The target is a DUF5830 family protein from Halocatena, and the sequence used here may represent a single domain of it.

Target sequence: MTDDPVELGVQLLERLEHAELSLAETIDRLETITTHPATTREILETAQTRGIIERDGDTVTPTEGQFLRFQSEVVTKDGEFTCRRCGATLSTGHFMRLPAGDHGPFGSTCIRKVTGRE

The starting design is a 68-residue minibinder: PSRAEREAMARRIYMLMYVMAEENGVSPEKLEKYRKALRKMGRDELRKIRSLDTIEEMVKYMNAVVAQ

In silico complex, binder last:
Amino acid sequence: MTDDPVELGVQLLERLEHAELSLAETIDRLETITTHPATTREILETAQTRGIIERDGDTVTPTEGQFLRFQSEVVTKDGEFTCRRCGATLSTGHFMRLPAGDHGPFGSTCIRKVTGRE
Amino acid sequence: PSRAEREAMARRIYMLMYVMAEENGVSPEKLEKYRKALRKMGRDELRKIRSLDTIEEMVKYMNAVVAQ
């Protein structure tokens, strides 16, 4: 089953490259997966329990994680898409290939902003 | 557009307080009161709440709102 938003969210957090984020910035990234409050809290609690993130008040610190390998773990598809981060219409969608399933689509700039990849 | 933006703002403010509820001593009953109050707020008041520096300040603001 690839429809597990909690595992997708935890896997997304594991791939963040930011040194730190606010809780709001973290929730913005999780909103590309889910807007359900209880699911969002479960993602954060699970990631914290597994040591994937650390939380200190409103600050989230990703631990050293398994960053996406963009050549092999970002898949592109041509078509007509709506970016999950910004809502823009795309002719090419970028998808994160996560263990729990593909996550996207994103524009090329948005997938880098979500993950923190420069 | 402006209704959708207002609703999105309210949802994000609620989400932040929901995630931090246990840390701020906010019961499920109070969270429901916050949710209902946020749904009724206008855009200017929501912007004010969003501009607060911390989620603790958001909770204090909402406690005052729901105490009335």
């Amino acid at each position: 089953m690839t429809d597990d938003p909690v595992e997708l969210g935890v896997q997304l957090l594991e791939r963040l490259e930011h040194a730190e984020l606010s809780l709001a910035e973290t929730i913005d990234r999780l909103e590309t997966i889910t807007t359900h409050p209880a699911t969002t809290r479960e993602i954060l609690e699970t990631a914290q329990t597994r040591g994937i993130i650390e939380r200190d008040g409103d600050t989230v610190t990703p631990t050293e994680g398994q960053f996406l390998r963009f050549q092999s773990e970002v898949v592109t598809k041509d078509g007509e898409f709506t970016c999950r981060r910004c809502g823009a219409t795309l002719s090419t969608g970028h998808f994160m290939r996560l263990p729990a399933g593909d996550h996207g689509p994103f524009g090329s700039t948005c997938i880098r902003k979500v993950t923190g990849r420069e | 557009p402006s209704r959708a933006e207002r609703e999105a703002m309210a949802r994000r403010i609620y989400m932040l307080m929901y995630v931090m509820a246990e840390e701020n001593g906010v019961s499920p009953e109070k969270l429901e009161k916050y949710r209902k109050a946020l749904r009724k707020m206008g855009r200017d008041e929501l912007r004010k709440i969003r501009s607060l520096d911390t989620i603790e300040e958001m909770v204090k603001y909402m406690n005052a709102v729901v105490a009335q």

The site combines a largely nonpolar patch of the target (L23, A24, I27, P37, A38, T40 and L44) with charged residues, including D28, E31, R41, E45, R55 and D58. The binder lays helix 1 across this surface, and its helix 4 reaches the target loop carrying D58. All structures and binding effects are computed, not measured, and may be mistaken. Each design is built on and compared with the template, the best design up to that point. Substitutions always refer to binder positions.

## Design 1: position 18

Substituting Y to M at position 18 sharply decreases predicted affinity. In the template, this helix 1 tyrosine lies against target P37, A38 and R41 and hydrogen bonds to R41. Methionine has neither the flat ring nor the hydroxyl, which may explain why the variant cannot be placed reliably on the target.

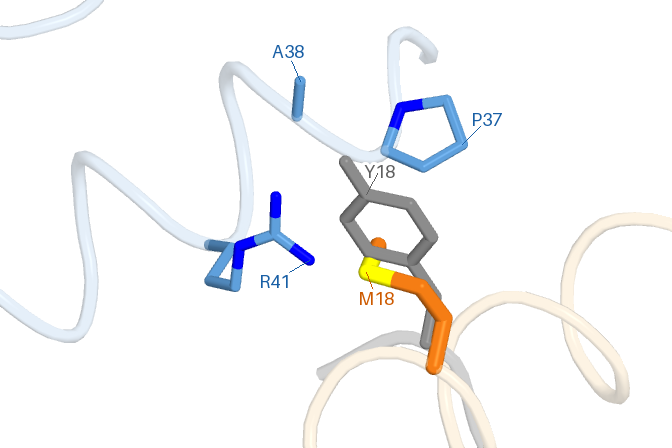
Y to M at position 18 is shown with target P37, A38 and R41, with the old side chain in gray, the new one in orange and target residues in blue. Throughout, dashed lines are the polar contacts of just the one model drawn; the text follows the consensus of the predictions, so the two can differ.

## Design 2: positions 16, 18 and 23

The combination of L to I at position 16, Y to F at position 18 and E to R at position 23 is a far poorer predicted binder. It reshapes the side chain resting on target L23 and A24, removes the hydroxyl near target R41, and reverses the charge that pairs with target R55. The binding mode becomes uncertain, and the loss cannot be assigned to one substitution.

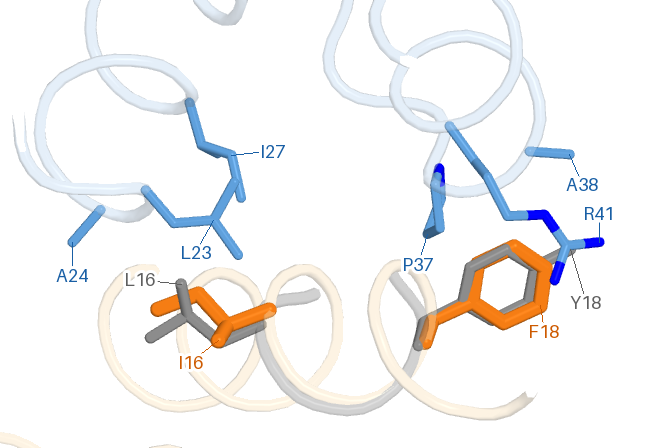
Y to F at position 18 and L to I at position 16 are shown with target L23, A24, I27, P37, A38 and R41.

## Design 3: positions 12, 20 and 55

With R to H at position 12, M to W at position 20 and I to R at position 55, predicted binding is greatly reduced. The original residues respectively form a salt bridge with target E31, contact target L23 and G57, and rest against target D58. Lost charge or added bulk could be responsible, but no dependable model of the complex emerges to distinguish them.

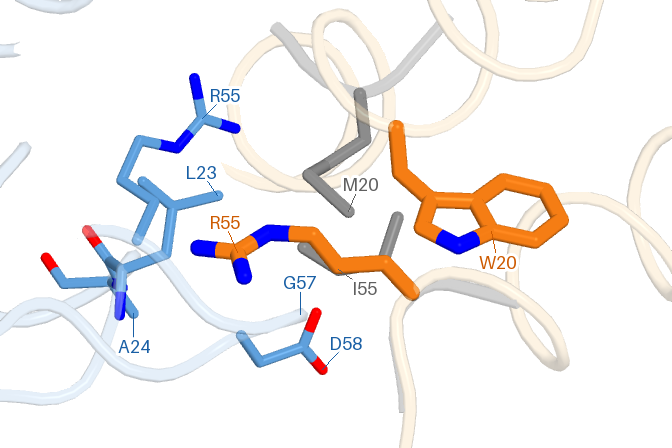
I to R at position 55 and M to W at position 20 are overlaid on the template's pose, with target L23, A24, R55, G57 and D58.

## Design 4: position 12

R to K at position 12 increases predicted affinity. The arginine forms a salt bridge with target E31 alone, whereas the lysine pairs with both D28 and E31. Its compact charged tip appears well suited to these neighboring carboxylates. This design becomes the template.

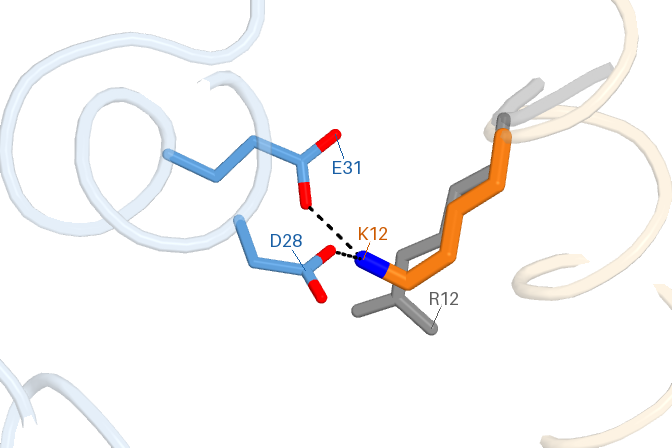
R to K at position 12 is shown with target D28 and E31.

## Design 5: position 54

T to E at position 54 is predicted to destabilize the complex severely. The threonine, in a binder loop just before helix 4, only grazes target D58. A glutamate could be repelled by that aspartate, or could disturb the start of the helix, but the variant's placement is too uncertain to confirm either effect.

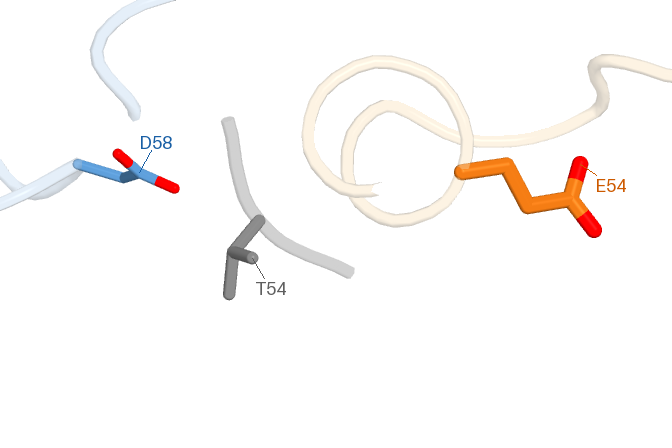
T to E at position 54 is overlaid on the template's pose, with target D58.

## Design 6: position 22

The design with E to M at position 22 is inferior by the score. Although the glutamate lies near the like-charged target E45 in the starting complex, neither it nor the methionine makes a consistent target contact in this comparison. The contacts do not explain the result.

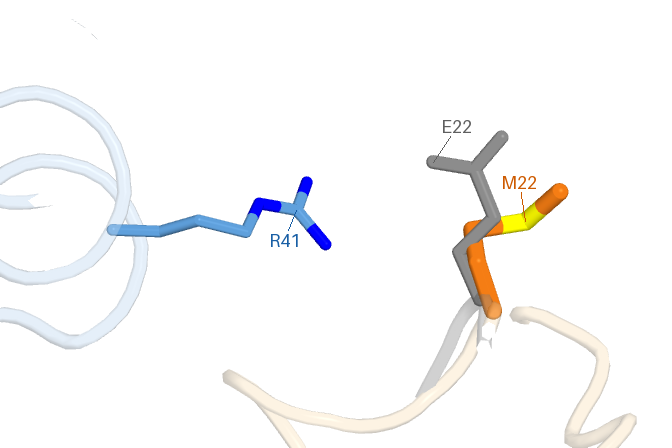
E to M at position 22 is shown with target R41.

## Design 7: position 16

On its own, L to I at position 16 reduces predicted binding. Leucine contacts target L23 and A24, while isoleucine keeps only A24. The two are equal in size, but isoleucine branches closer to the backbone and probably fits this patch less well.

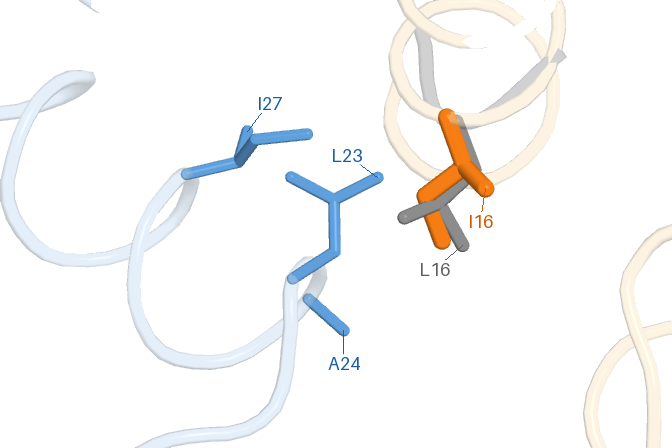
L to I at position 16 is shown with target L23, A24 and I27.

## Design 8: position 19

Predicted affinity decreases steeply with V to A at position 19. The valine nestles against target L23 and L44, and the alanine variant has no well-defined binding mode. Removing two methyl groups likely leaves a gap in the hydrophobic center of the interface.

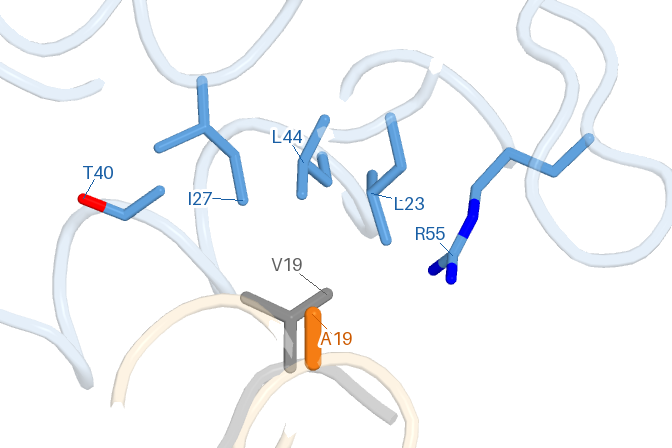
V to A at position 19 is shown with target L23, I27, T40, L44 and R55.

## Design 9: position 15

M to S at position 15 leaves predicted binding essentially unchanged. Methionine covers target I27, T35, P37 and T40, whereas serine only brushes I27, E31 and P37. New contacts from binder R11 to target T35 and from binder L16 to target I27 may make up the difference. The template keeps M15.

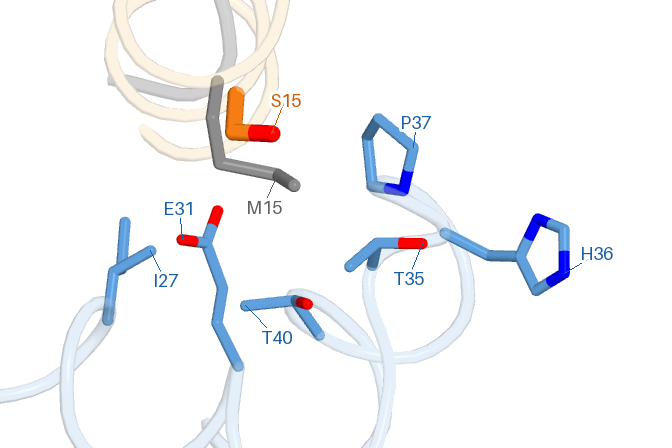
M to S at position 15 is shown with target I27, E31, T35, H36, P37 and T40.

## Design 10: position 55

I to K at position 55 gives a poorer predicted binder. The helix 4 isoleucine rests against target D58, and the lysine forms a salt bridge with it instead. An exposed ion pair on a long, flexible side chain may be worth less than the close fit it replaces.

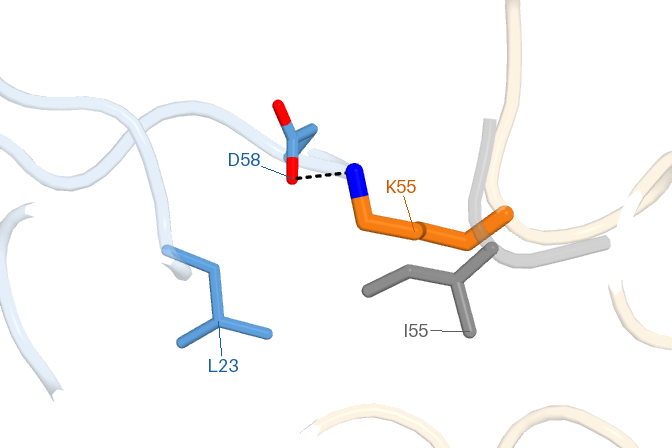
I to K at position 55 is shown with target L23 and D58.

## Design 11: positions 18, 22 and 55

Together, Y to L at position 18, E to F at position 22 and I to S at position 55 make a design that is far inferior by the score. The ring over target P37, A38 and R41 is lost, a surface charge becomes an aromatic group, and the residue against target D58 shrinks. The variant finds no reliable placement. The result agrees with design 1 but does not isolate position 18.

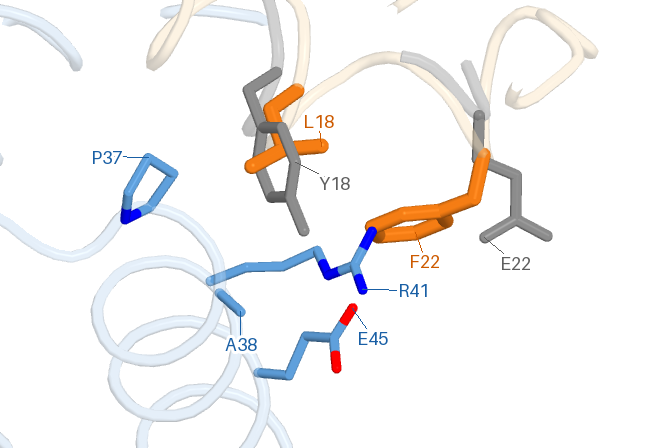
Y to L at position 18 and E to F at position 22 are shown with target P37, A38, R41 and E45.

## Design 12: position 20

Predicted binding is improved by M to S at position 20. Methionine presses against target L23 and G57, while serine makes only light contact with target L23 and R55. Since direct contact diminishes, the gain may reflect relief of crowding beside the target loop. The substitution joins K12 in the template.

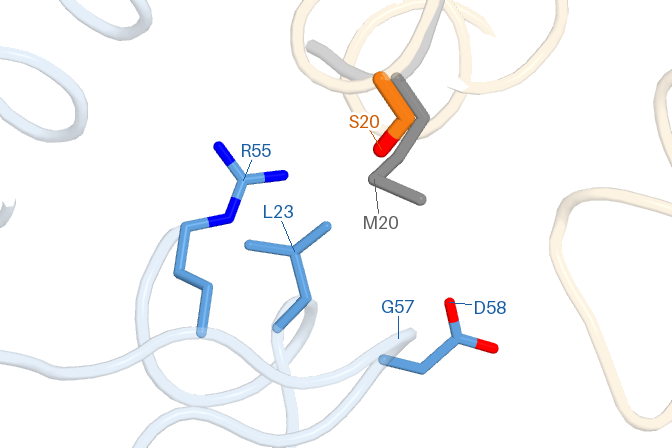
M to S at position 20 is shown with target L23, R55, G57 and D58.

## Design 13: position 16

L to Q at position 16 is predicted to destabilize the complex strongly. Glutamine retains the contact with target A24 but loses L23, and its polar amide is probably a poor match for this nonpolar surface. A new hydrogen bond from binder S20 to target R55 does not compensate.

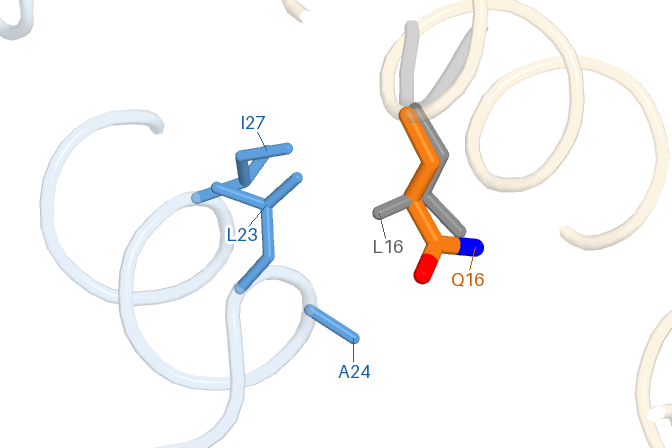
L to Q at position 16 is shown with target L23, A24 and I27.

## Design 14: position 12

Reverting K to R at position 12 decreases predicted affinity. Here both residues form salt bridges with target D28 and E31. Arginine adds a hydrogen bond to the backbone of target A24 but loses lysine's contact with target I27. Lysine wins in both backgrounds, so its advantage probably involves fit as well as charge pairing.

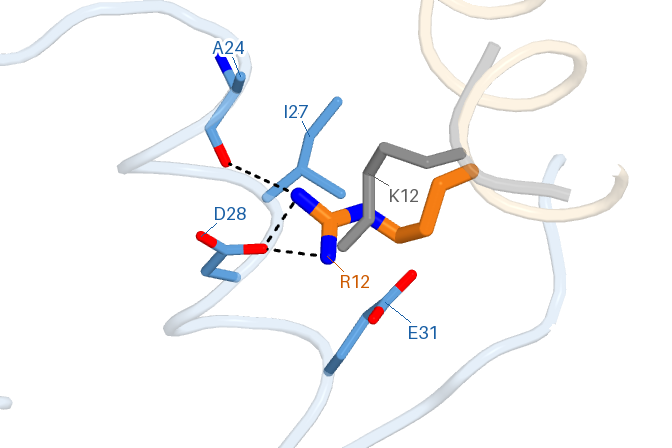
K to R at position 12 is shown with target A24, I27, D28 and E31.

## Design 15: positions 12, 15 and 20

K to D at position 12, M to S at position 15 and S to T at position 20 jointly produce a much poorer predicted binder. Aspartate puts a negative charge beside target D28 and E31. Serine exchanges methionine's broad contacts for a hydrogen bond to target E31, and threonine keeps the light contacts of S20. Binder Y18 also loses its hydrogen bond to target R41, and binder V19 shifts from target L23 to I27. Charge repulsion is a plausible cause, given that S15 is neutral in design 9, but it is not tested alone.

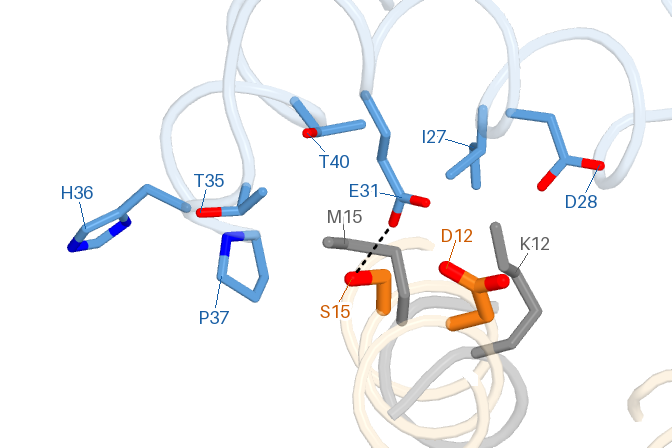
M to S at position 15 and K to D at position 12 are shown with target I27, D28, E31, T35, H36, P37 and T40.

## Design 16: position 16

Predicted binding is heavily reduced by L to T at position 16. Threonine still touches target L23 and A24, and binder S20 gains a hydrogen bond to target R55, so the contacts alone do not account for the loss. Taken with isoleucine and glutamine, the result suggests a need for both the shape and the hydrophobicity of leucine.

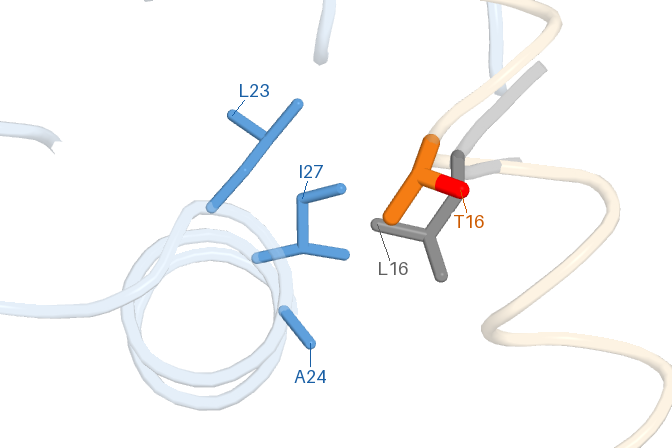
L to T at position 16 is shown with target L23, A24 and I27.

## Design 17: positions 17, 55 and 56

M to I at position 17, I to T at position 55 and E to K at position 56 together increase predicted affinity. Threonine preserves isoleucine's close fit and backbone hydrogen bond with target D58 and adds another hydrogen bond to it. Binder L16 also gains contact with target I27. Positions 17 and 56 have no persistent target contact before or after, but could act indirectly, so the gain belongs to the set. All three are carried forward.

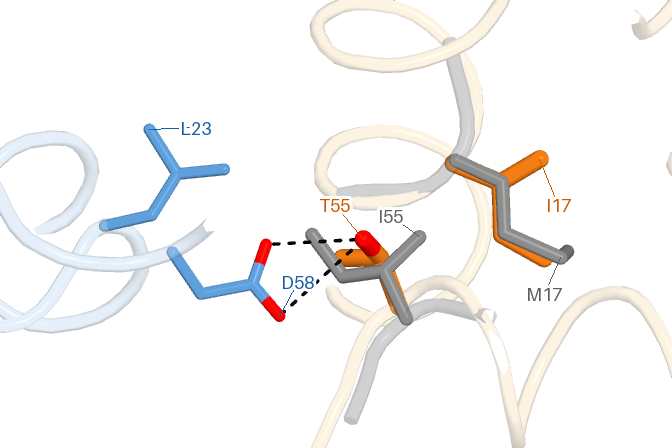
I to T at position 55 and M to I at position 17 are shown with target L23 and D58.

## The final design and what the target favors

Design 17 is the best overall and a far better predicted binder than the starting design, with a confidently modelled interface. It carries K12, I17, S20, T55 and K56.

Final sequence: PSRAEREAMARKIYMLIYVSAEENGVSPEKLEKYRKALRKMGRDELRKIRSLDTTKEMVKYMNAVVAQ

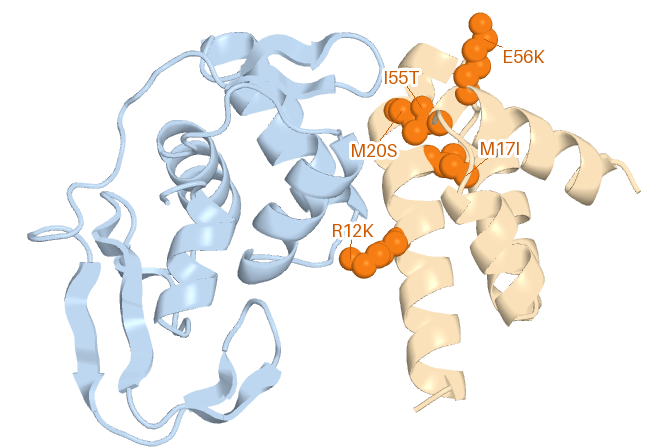
The final complex is shown with the target in pale blue, the binder in pale orange and the side chains that differ from the start as orange spheres.

The predictions favor an interface carried by binder helix 1, with leucine at position 16 on target L23, A24 and I27, tyrosine at 18 on target P37, A38 and R41, and valine at 19 on target L23, T40, R41 and L44. Every substitution tried at these positions lowers predicted affinity. Binder M15 also makes broad contacts, yet tolerates serine.

Around this core, the predictions favor lysine over arginine at position 12, facing target D28 and E31, and serine over methionine at position 20. Binder E23 pairs with target R55, and binder T55 hydrogen bonds to target D58, although neither is tested alone. The predictions argue against polar or beta-branched residues at 16, loss of the ring at 18, a smaller residue at 19, methionine at 22 and lysine at 55. They also disfavor negative charge near the target's acidic residues, as at position 54 and probably at position 12.